# Substitutions in a nanobody against an archaeal DUF5655 domain-containing protein

The starting design was a 115-residue nanobody set against a helical face of its target, a DUF5655 domain-containing protein from Archaea. All binding outcomes here are predictions drawn from modeled complexes, and neither they nor the structures were measured.

Target: MSIDEKSEKLSLSDHLARLSEPARNMLMDIRDYVLSLPSVIEEIRPHRIVYSKGFNMRIFMDIEPAMNMLAVNIKTESRAPPSRILLRSINQLQDLYGMIRKAYEHA

Starting nanobody: EVQLVESGGGLVQTGDSLRLSCAASGSPLSSYVVAWFRQAPGKQRELVARVFRTLVTDYADFAKVRFTISRDTAKQTVYLQMSSLRPEDTAVYYCAVKSDGKHYWGQGTQVTVSS

Predicted starting complex, target first:
């Protein structure tokens, strides 16, 4: 068993365990949405979760979990800086999913 | 662990409405993203609609206007209300839940829309 494999699994579990239940449900739902898109690669790091597309590994989004919220950085335009969105409520998710799809398509 | 049984399919005419049901046992539906997929002969299985743990819904483009997904947690059931049915909606409809990146499927229910 490698340290890297153990760290990545513990890092996701650590992220989930530190979140309030509403934020945890949002993170799990966002993960399920993003991973339903073709050829997405998830990388779980100690402080954030990074999503990239395809063999070119074009990063289009990352999530920085915090106790009661999620900070999401999304690159919806190929030549602009990423947008940063602070998620505190489930009513923000519908707009977020639209932004994720746009970012994925431009990656 | 979770078991899914679809029902409500059948033969209907163009323009009819039909409600599909997906009954779950073994685990609470509120723990999952729950989805309806369909597969017509010779085609790949495609997402129709899904309802997330947070109750946000997501629809395929062809379904956005004519279909509605809903969840009744007390009955452990997810529904797909289909209206203005067309012959191209003819397919086997599958209920699915997603857990840890893996889908768990029901057996499917046939919907046939005659012209």
């Amino acid at each position: 068993m490698s340290i890297d494999e153990k760290s990545e699994k513990l890092s996701l579990s650590d992220h989930l365990a530190r979140l309030s239940e509403p934020a945890r449900n949002m993170l799990m739902d966002i993960r399920d949405y993003v991973l339903s898109l073709p050829s997405v690669i998830e990388e779980i790091r100690p402080h954030r979760i990074v999503y990239s597309k395809g063999f070119n590994m074009r990063i289009f989004m990352d999530i920085e979990p915090a106790m009661n919220m999620l900070a999401v950085n999304i690159k919806t335009e190929s030549r602009a800086p990423p947008s940063r969105i602070l998620l505190r409520s489930i009513n923000q998710l519908q707009d977020l999913y639209g932004m994720i799809r746009k970012a994925y398509e431009h990656a | 662990e979770v078991q899914l049984v679809e029902s409500g399919g059948g033969l209907v005419q163009t323009g009819d409405s039909l409600r599909l049901s997906c009954a779950a046992s073994g685990s609470p539906l509120s723990s999952y993203v729950v989805a309806w997929f369909r597969q017509a002969p010779g085609k790949q299985r495609e997402l129709v609609a899904r309802v997330f743990r947070t109750l946000v819904t997501d629809y395929a483009d062809f379904a956005k206007v004519r279909f509605t997904i809903s969840r009744d947690t007390a009955k452990q059931t997810v529904y797909l209300q289909m209206s203005s049915l067309r012959p191209e909606d003819t397919a086997v409809y599958y209920c699915a839940v997603k857990s840890d990146g893996k889908h768990y499927w029901g057996q499917g229910t046939q919907v046939t829309v005659s012209s």

Numbering is sequential along each chain, and residues are the nanobody's unless marked as the target's. CDR2 made most of the contacts. Arg53 formed salt bridges with target Asp29 and Asp32, while Thr54 hydrogen-bonded to target Asp29. Phe52 lay against target Asp29 and Tyr33, Val56 lay against target Leu93 and Tyr97, and Arg50 hydrogen-bonded to target Ser36. Val33 in CDR1 and Lys98 in CDR3 both reached target Asp32.

## Phe52Leu, Thr57Asn and Lys98Tyr

Phe52 rested on target Asp29 and Tyr33, Thr57 grazed target Gln94, and Lys98 hydrogen-bonded to the backbone of target Asp32. Together, the substitutions sharply reduced predicted affinity. No reliable binding pose emerged, and the loss could not be assigned to any one change.

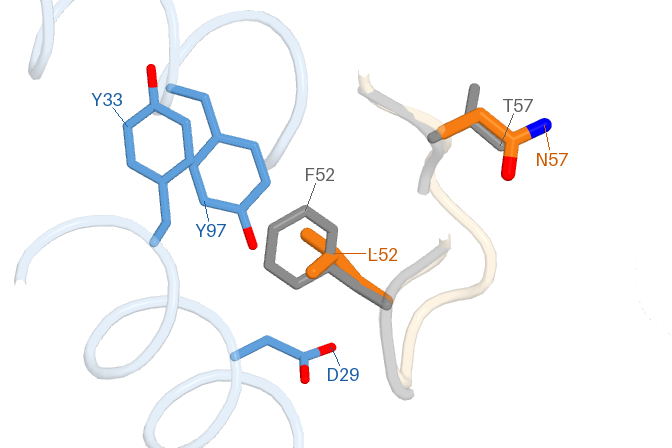
Phe52Leu and Thr57Asn are overlaid on the earlier pose near target Asp29, Tyr33 and Tyr97, with old side chains gray, new ones orange and target residues blue. The close-ups each come from a single predicted structure, whose polar contacts are dashed; the text counts only contacts that most of the models share.

## Val33Leu, Arg50Phe and Phe52Ile

Val33 touched target Asp32, Arg50 bonded to target Ser36, and Phe52 lay on target Asp29 and Tyr33. Predicted affinity fell far below that of the starting design. The variant had no dependable pose, perhaps because it gave up a hydrogen-bond donor and reshaped the neighboring packing at once.

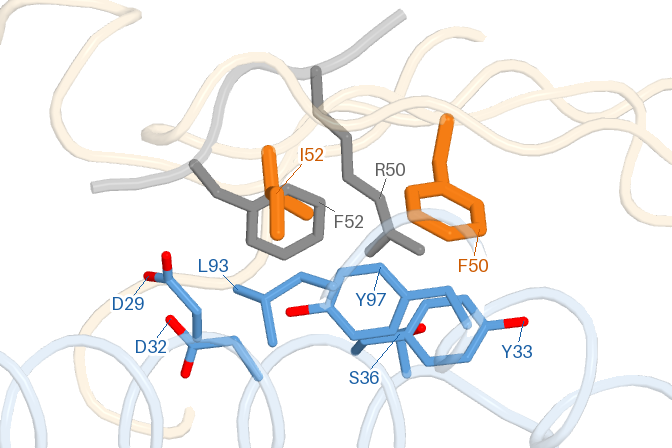
Phe52Ile and Arg50Phe are shown with target Asp29, Tyr33 and Ser36.

## Asp58Leu

Asp58, in CDR2, only brushed target Tyr33. Predicted affinity improved, making this variant the best design so far. Leu58 packed against target Tyr33 and Tyr97, whose aromatic rings probably suited a hydrocarbon side chain better than a carboxylate that prefers water.

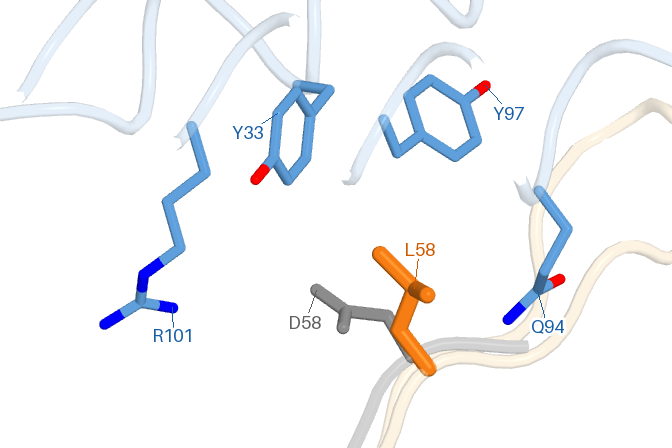
Asp58Leu is shown with target Tyr33, Gln94 and Tyr97.

## Val33Asn, Leu55Gly and Ser99Leu

Val33 had rested against target Asp32, whereas Leu55 in CDR2 and Ser99 in CDR3 made no lasting contact. The variant was predicted to perform far worse than the best design so far. It could not be placed reliably on the target, and the responsible change remained unclear.

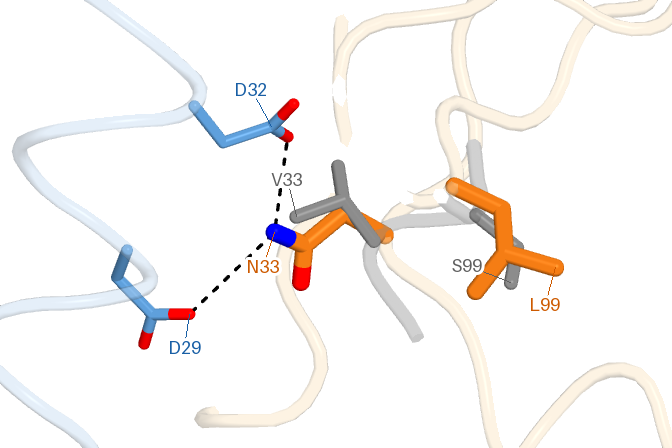
Val33Asn and Ser99Leu are shown with target Asp29 and Asp32.

## Leu58Phe

Leu58 lay against target Tyr33 and Tyr97. The substitution reduced predicted affinity. Phe58 touched both tyrosines and Thr54 gained packing on target Asp29, but Val56 left target Leu93. Hydrogen bonds from Arg50 to target Ser36 and from the Thr57 backbone to target Gln94 also disappeared. The larger ring may have nudged CDR2 out of position.

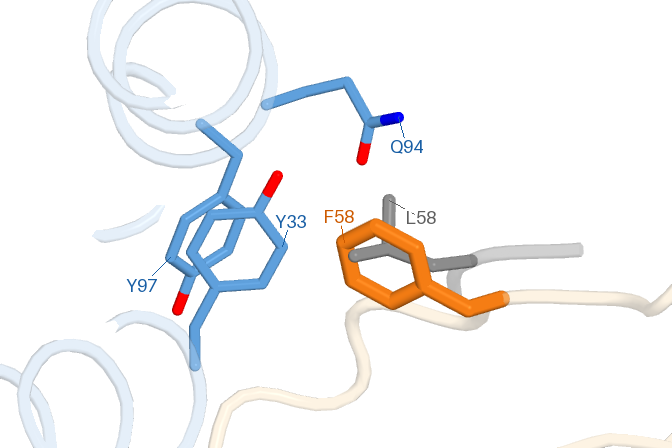
Leu58Phe is shown with target Tyr33, Gln94 and Tyr97.

## Arg50Lys, Arg53Asn and Leu58Ile

Arg50 bonded to target Ser36, Arg53 paired with target Asp29 and Asp32, and Leu58 touched the two target tyrosines. Computed affinity fell steeply relative to the best design so far. No convincing pose was found. Neutral asparagine cannot form salt bridges, which may have contributed alongside the other changes.

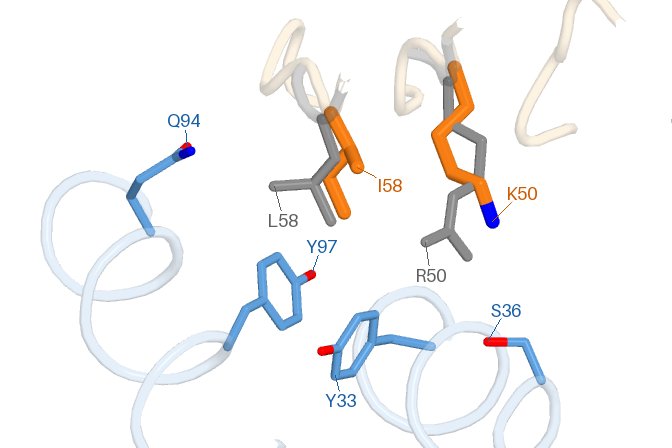
Leu58Ile and Arg50Lys are overlaid on the earlier pose near target Tyr33, Ser36 and Tyr97.

## Arg53Leu, Thr54Ala and Leu58Glu

Arg53 and Thr54 both bonded to target Asp29, and Leu58 met target Tyr33 and Tyr97. Predicted affinity was greatly diminished. The pose was uncertain, plausibly because the variant removed two polar partners of target Asp29 while returning a negative charge to position 58.

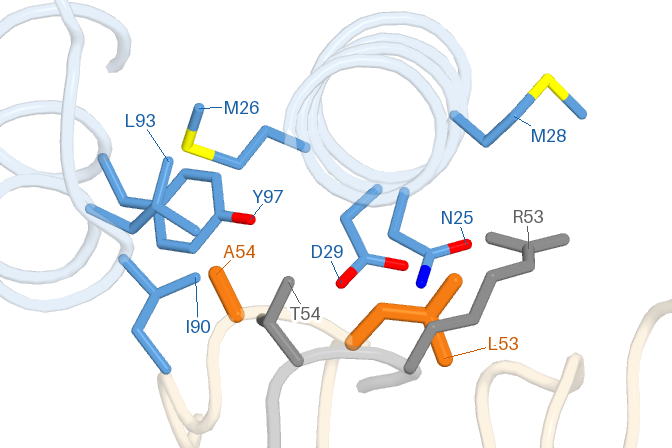
Arg53Leu and Thr54Ala are overlaid on the earlier pose near target Met28, Asp29 and Ile90.

## Thr54Val

Thr54 nestled among target Asn25, Met26, Ile90 and Leu93, bonding to target Asp29 through both backbone and side chain. In the models, the variant performed far worse than the best design so far. Val54 kept the backbone bond but lost the side-chain bond and the packing on target Met26 and Leu93. Valine is close to threonine in shape, so the missing hydroxyl was the likely cause.

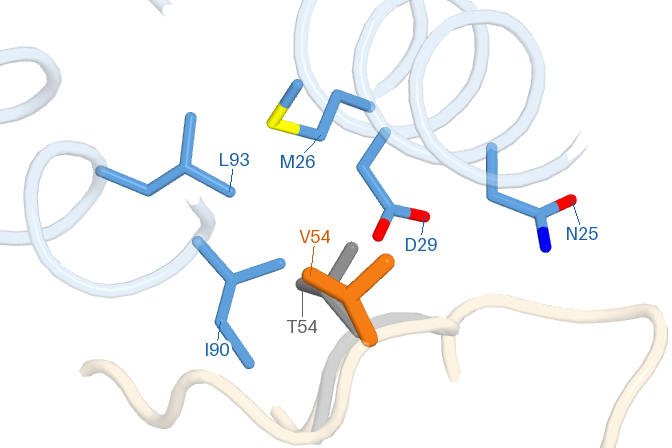
Thr54Val is shown with target Asn25, Met26, Asp29, Ile90 and Leu93.

## Arg50Asn, Thr54Phe and Leu58Ile

Arg50 reached target Ser36, Thr54 bonded to target Asp29, and Leu58 rested on target Tyr33 and Tyr97. These substitutions severely reduced predicted affinity. No trustworthy pose remained. The Thr54 hydroxyl was again absent, although the other changes could also have mattered.

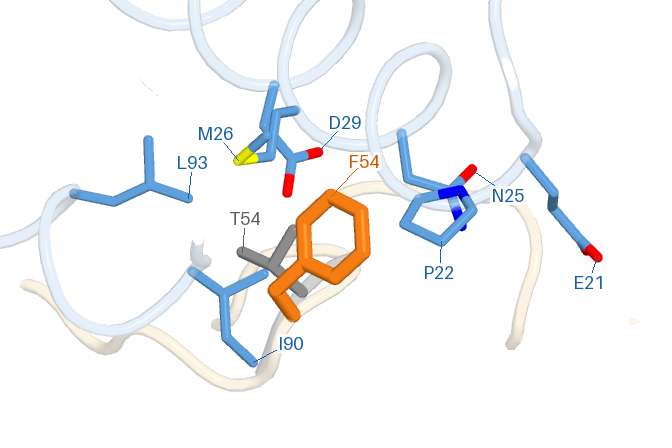
Thr54Phe is overlaid on the earlier pose near target Asn25, Met26, Asp29 and Ile90.

## Phe52Trp

Phe52 sat against target Asp29 and Tyr33. Predicted affinity fell far below that of the best design so far. This change alone left no well-defined pose, suggesting that the site could not accommodate tryptophan's larger ring system.

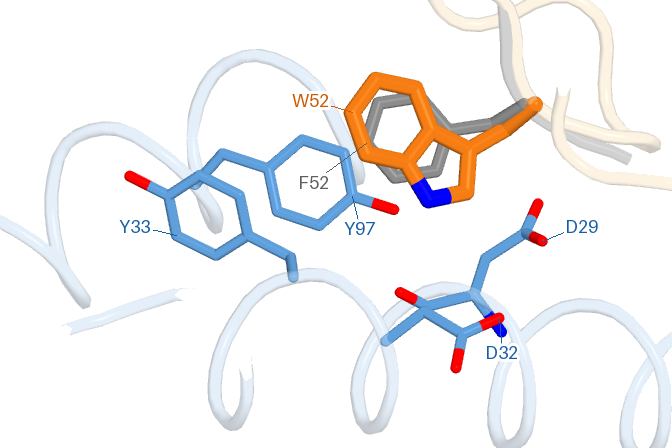
Phe52Trp is overlaid on the earlier pose near target Asp29, Asp32 and Tyr33.

## Arg50Lys, Phe52Leu and Arg53Tyr

These CDR2 residues had contacted target Ser36, Tyr33 and the Asp29–Asp32 pair, respectively. Modeled affinity was much diminished. The variant found no settled placement. Losing both the ring at position 52 and the charge at 53 was a plausible cause, but neither was isolated here.

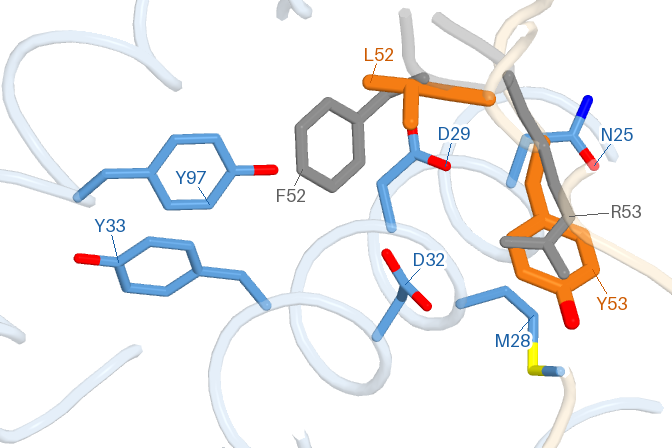
Arg53Tyr and Phe52Leu are shown with target Asp29, Asp32 and Tyr33.

## Lys98Phe

In the Asp58Leu design, Lys98 only skimmed target Leu35 and Ser36. The variant was predicted to perform better and became the best design so far, with Leu58 carried forward. Phe98 packed on target Asp32, Leu35 and Ser36, and Asp100 gained a salt bridge with target Arg31. The ring probably seated CDR3 against the helix more firmly than the flexible lysine had.

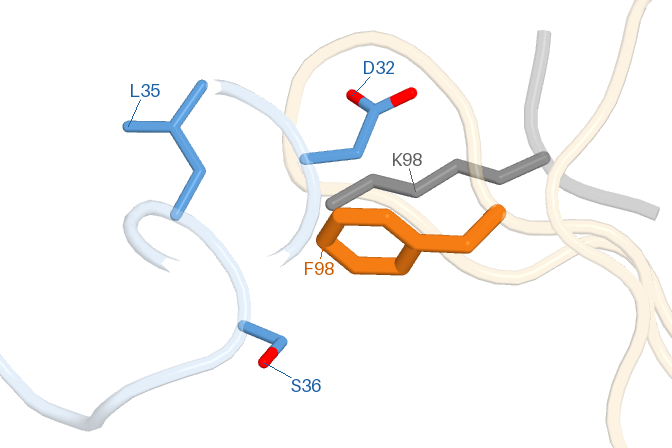
Lys98Phe is shown with target Asp32, Leu35 and Ser36.

## Ser99Lys

Ser99 made only glancing contact with target Asp32. The substitution was about neutral for predicted affinity and was not adopted at this step. Lys99 was similarly peripheral. Asp100 gained a backbone hydrogen bond to target Asp32, but their negative charges also came close, and the two effects may have canceled.

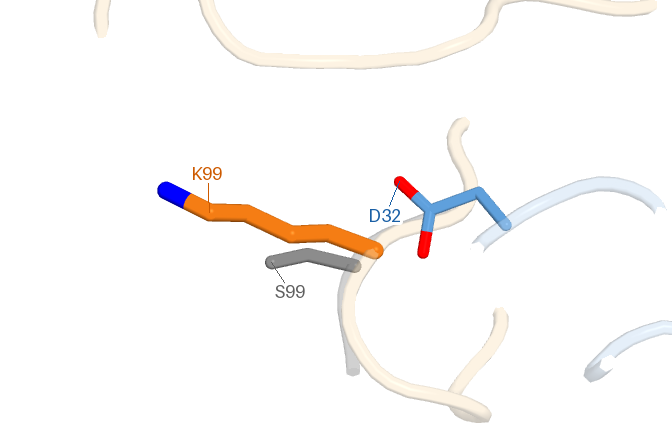
Ser99Lys is shown with target Asp32.

## Val56Leu

Val56 rested on target Leu93 and Tyr97. Predicted affinity fell relative to the best design so far. Leu56 kept those contacts and added target Gln94, but the Thr57 backbone lost its hydrogen bond to that glutamine. As with Leu58Phe, extra bulk may have displaced the neighboring backbone.

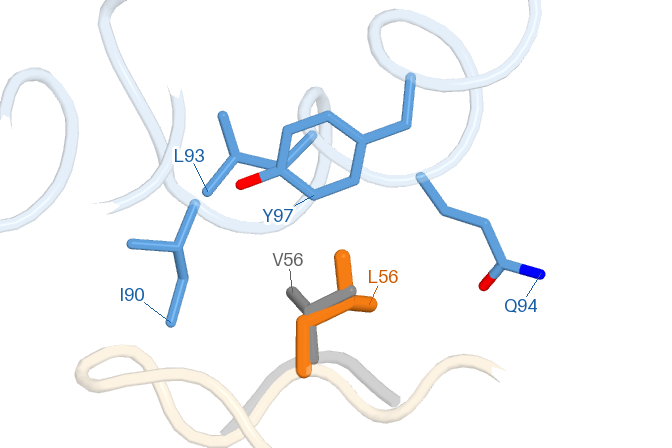
Val56Leu is shown with target Leu93, Gln94 and Tyr97.

## Thr54Tyr

Thr54 offered its hydroxyl to target Asp29 while packing among target Asn25, Met26, Ile90 and Leu93. Predicted affinity was sharply diminished. Tyr54 kept the packing and the backbone bond, but its hydroxyl bonded to the backbone of target Pro22 instead. As with valine, losing the side-chain bond to target Asp29 seemed the best explanation.

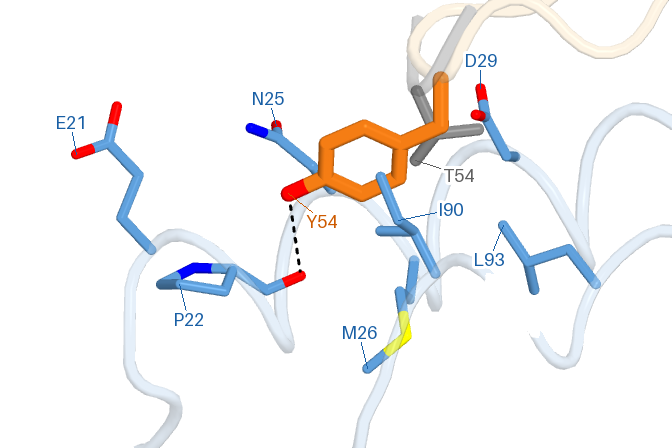
Thr54Tyr is shown with target Pro22, Asn25, Met26 and Asp29.

## Arg53Met

Arg53 packed on target Met28 and Asp29, hydrogen-bonded to both, and formed salt bridges with target Asp29 and Asp32. The variant was computed to perform far worse than the best design so far. It had no credible pose. Methionine is long and flexible but uncharged, so this acidic patch probably needed arginine's charge and hydrogen-bond donors.

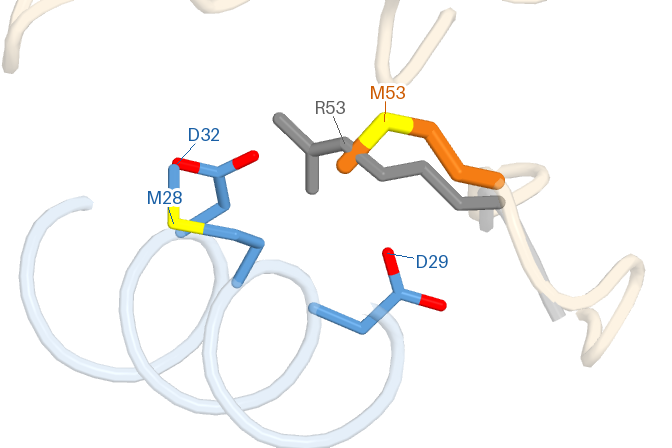
Arg53Met is shown with target Met28, Asp29 and Asp32.

## Arg50Lys

Arg50 lay against target Tyr33 and hydrogen-bonded to target Ser36. The substitution reduced predicted affinity. Lys50 preserved the charge and the hydrogen bond but no longer packed on the tyrosine, suggesting that arginine's flat guanidinium group fitted this surface better.

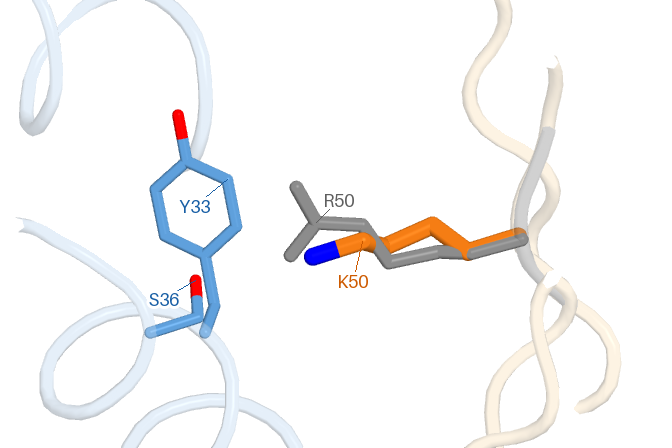
Arg50Lys is shown with target Tyr33 and Ser36.

## Asp100Tyr

Asp100, in CDR3, formed a salt bridge with target Arg31. Predicted affinity fell heavily relative to the best design so far. Tyr100 made no persistent contact, so the variant apparently lost a valuable charge pair and gained nothing in return.

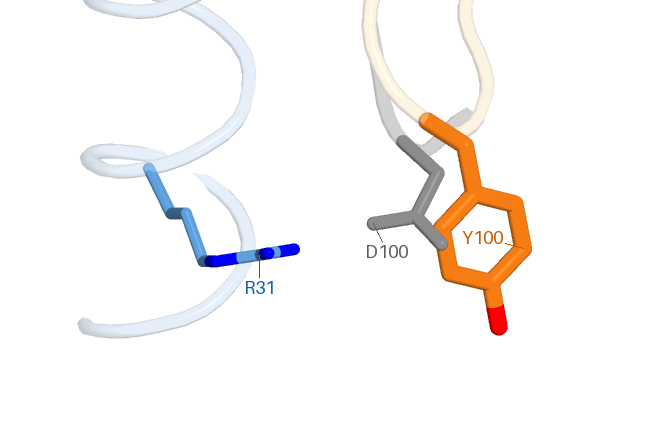
Asp100Tyr is shown with target Arg31.

## Leu55Gly, Phe98Leu and Ser99Lys

Leu55 had no stable contact, Phe98 lay on target Asp32, Leu35 and Ser36, and Ser99 grazed target Asp32. Predicted affinity improved over the best design so far, and all three substitutions were kept. Leu98 packed on target Asp32 and Ser36, while Gly55 stayed clear of the target and Lys99 remained marginal.

The backbones of Asp100 and Gly101 gained hydrogen bonds to target Asp32. A closer CDR3 fit may have outweighed the approach of the two aspartates and the loss of the Arg50 bond to target Ser36. No single substitution could be credited, and Ser99Lys alone had been neutral.

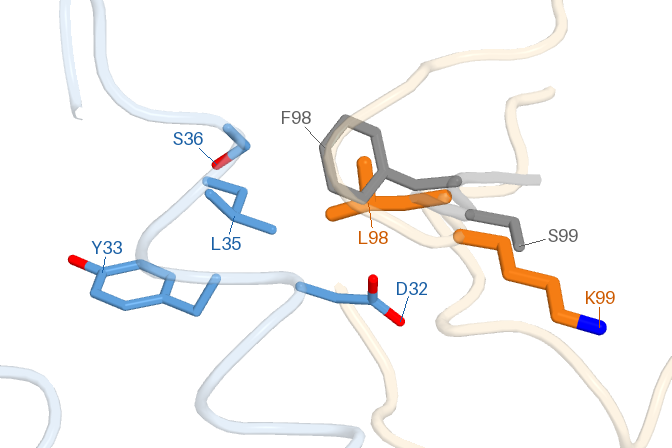
Phe98Leu and Ser99Lys are shown with target Asp32, Leu35 and Ser36.

## The resulting design

The best design overall carried Leu55Gly, Asp58Leu, Lys98Leu and Ser99Lys relative to the start. It was predicted to bind far better than the starting nanobody, and its interface was modeled with confidence.

Final nanobody: EVQLVESGGGLVQTGDSLRLSCAASGSPLSSYVVAWFRQAPGKQRELVARVFRTGVTLYADFAKVRFTISRDTAKQTVYLQMSSLRPEDTAVYYCAVLKDGKHYWGQGTQVTVSS

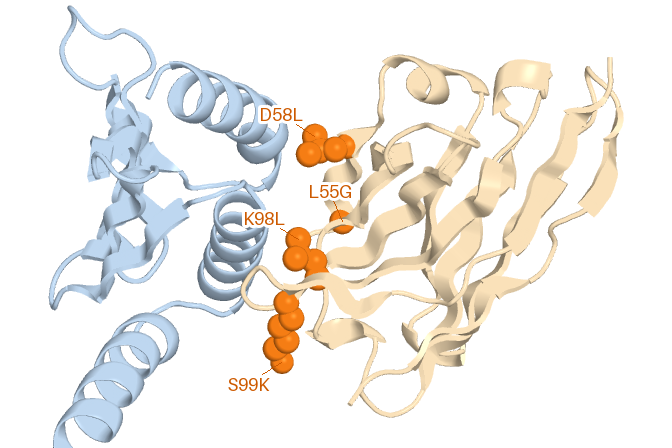
The whole final complex is shown with the target pale blue, the nanobody pale orange and the side chains that differ from the start as orange spheres.

## What this target wants from a binder

The predictions favored an interface centered on target Asp29 and Asp32, with arginine at nanobody position 53 for the salt bridges and threonine at 54 for a short hydroxyl reaching target Asp29. Beside these, they favored closely fitted nonpolar side chains: Phe52 on target Tyr33, Val56 on target Leu93 and Tyr97, and Leu58 on target Tyr97. Arginine was preferred to lysine at 50, although it made no steady contact in the final model.

In CDR3, the predictions favored a hydrophobic residue at 98 against target Asp32 and Ser36, and aspartate at 100 opposite target Arg31. The side chains at 55 and 99 made little direct contact. The predictions argued against removing the charge at 53 or 100, replacing Thr54, or enlarging Phe52, Val56 or Leu58, even when the larger residue touched more of the target.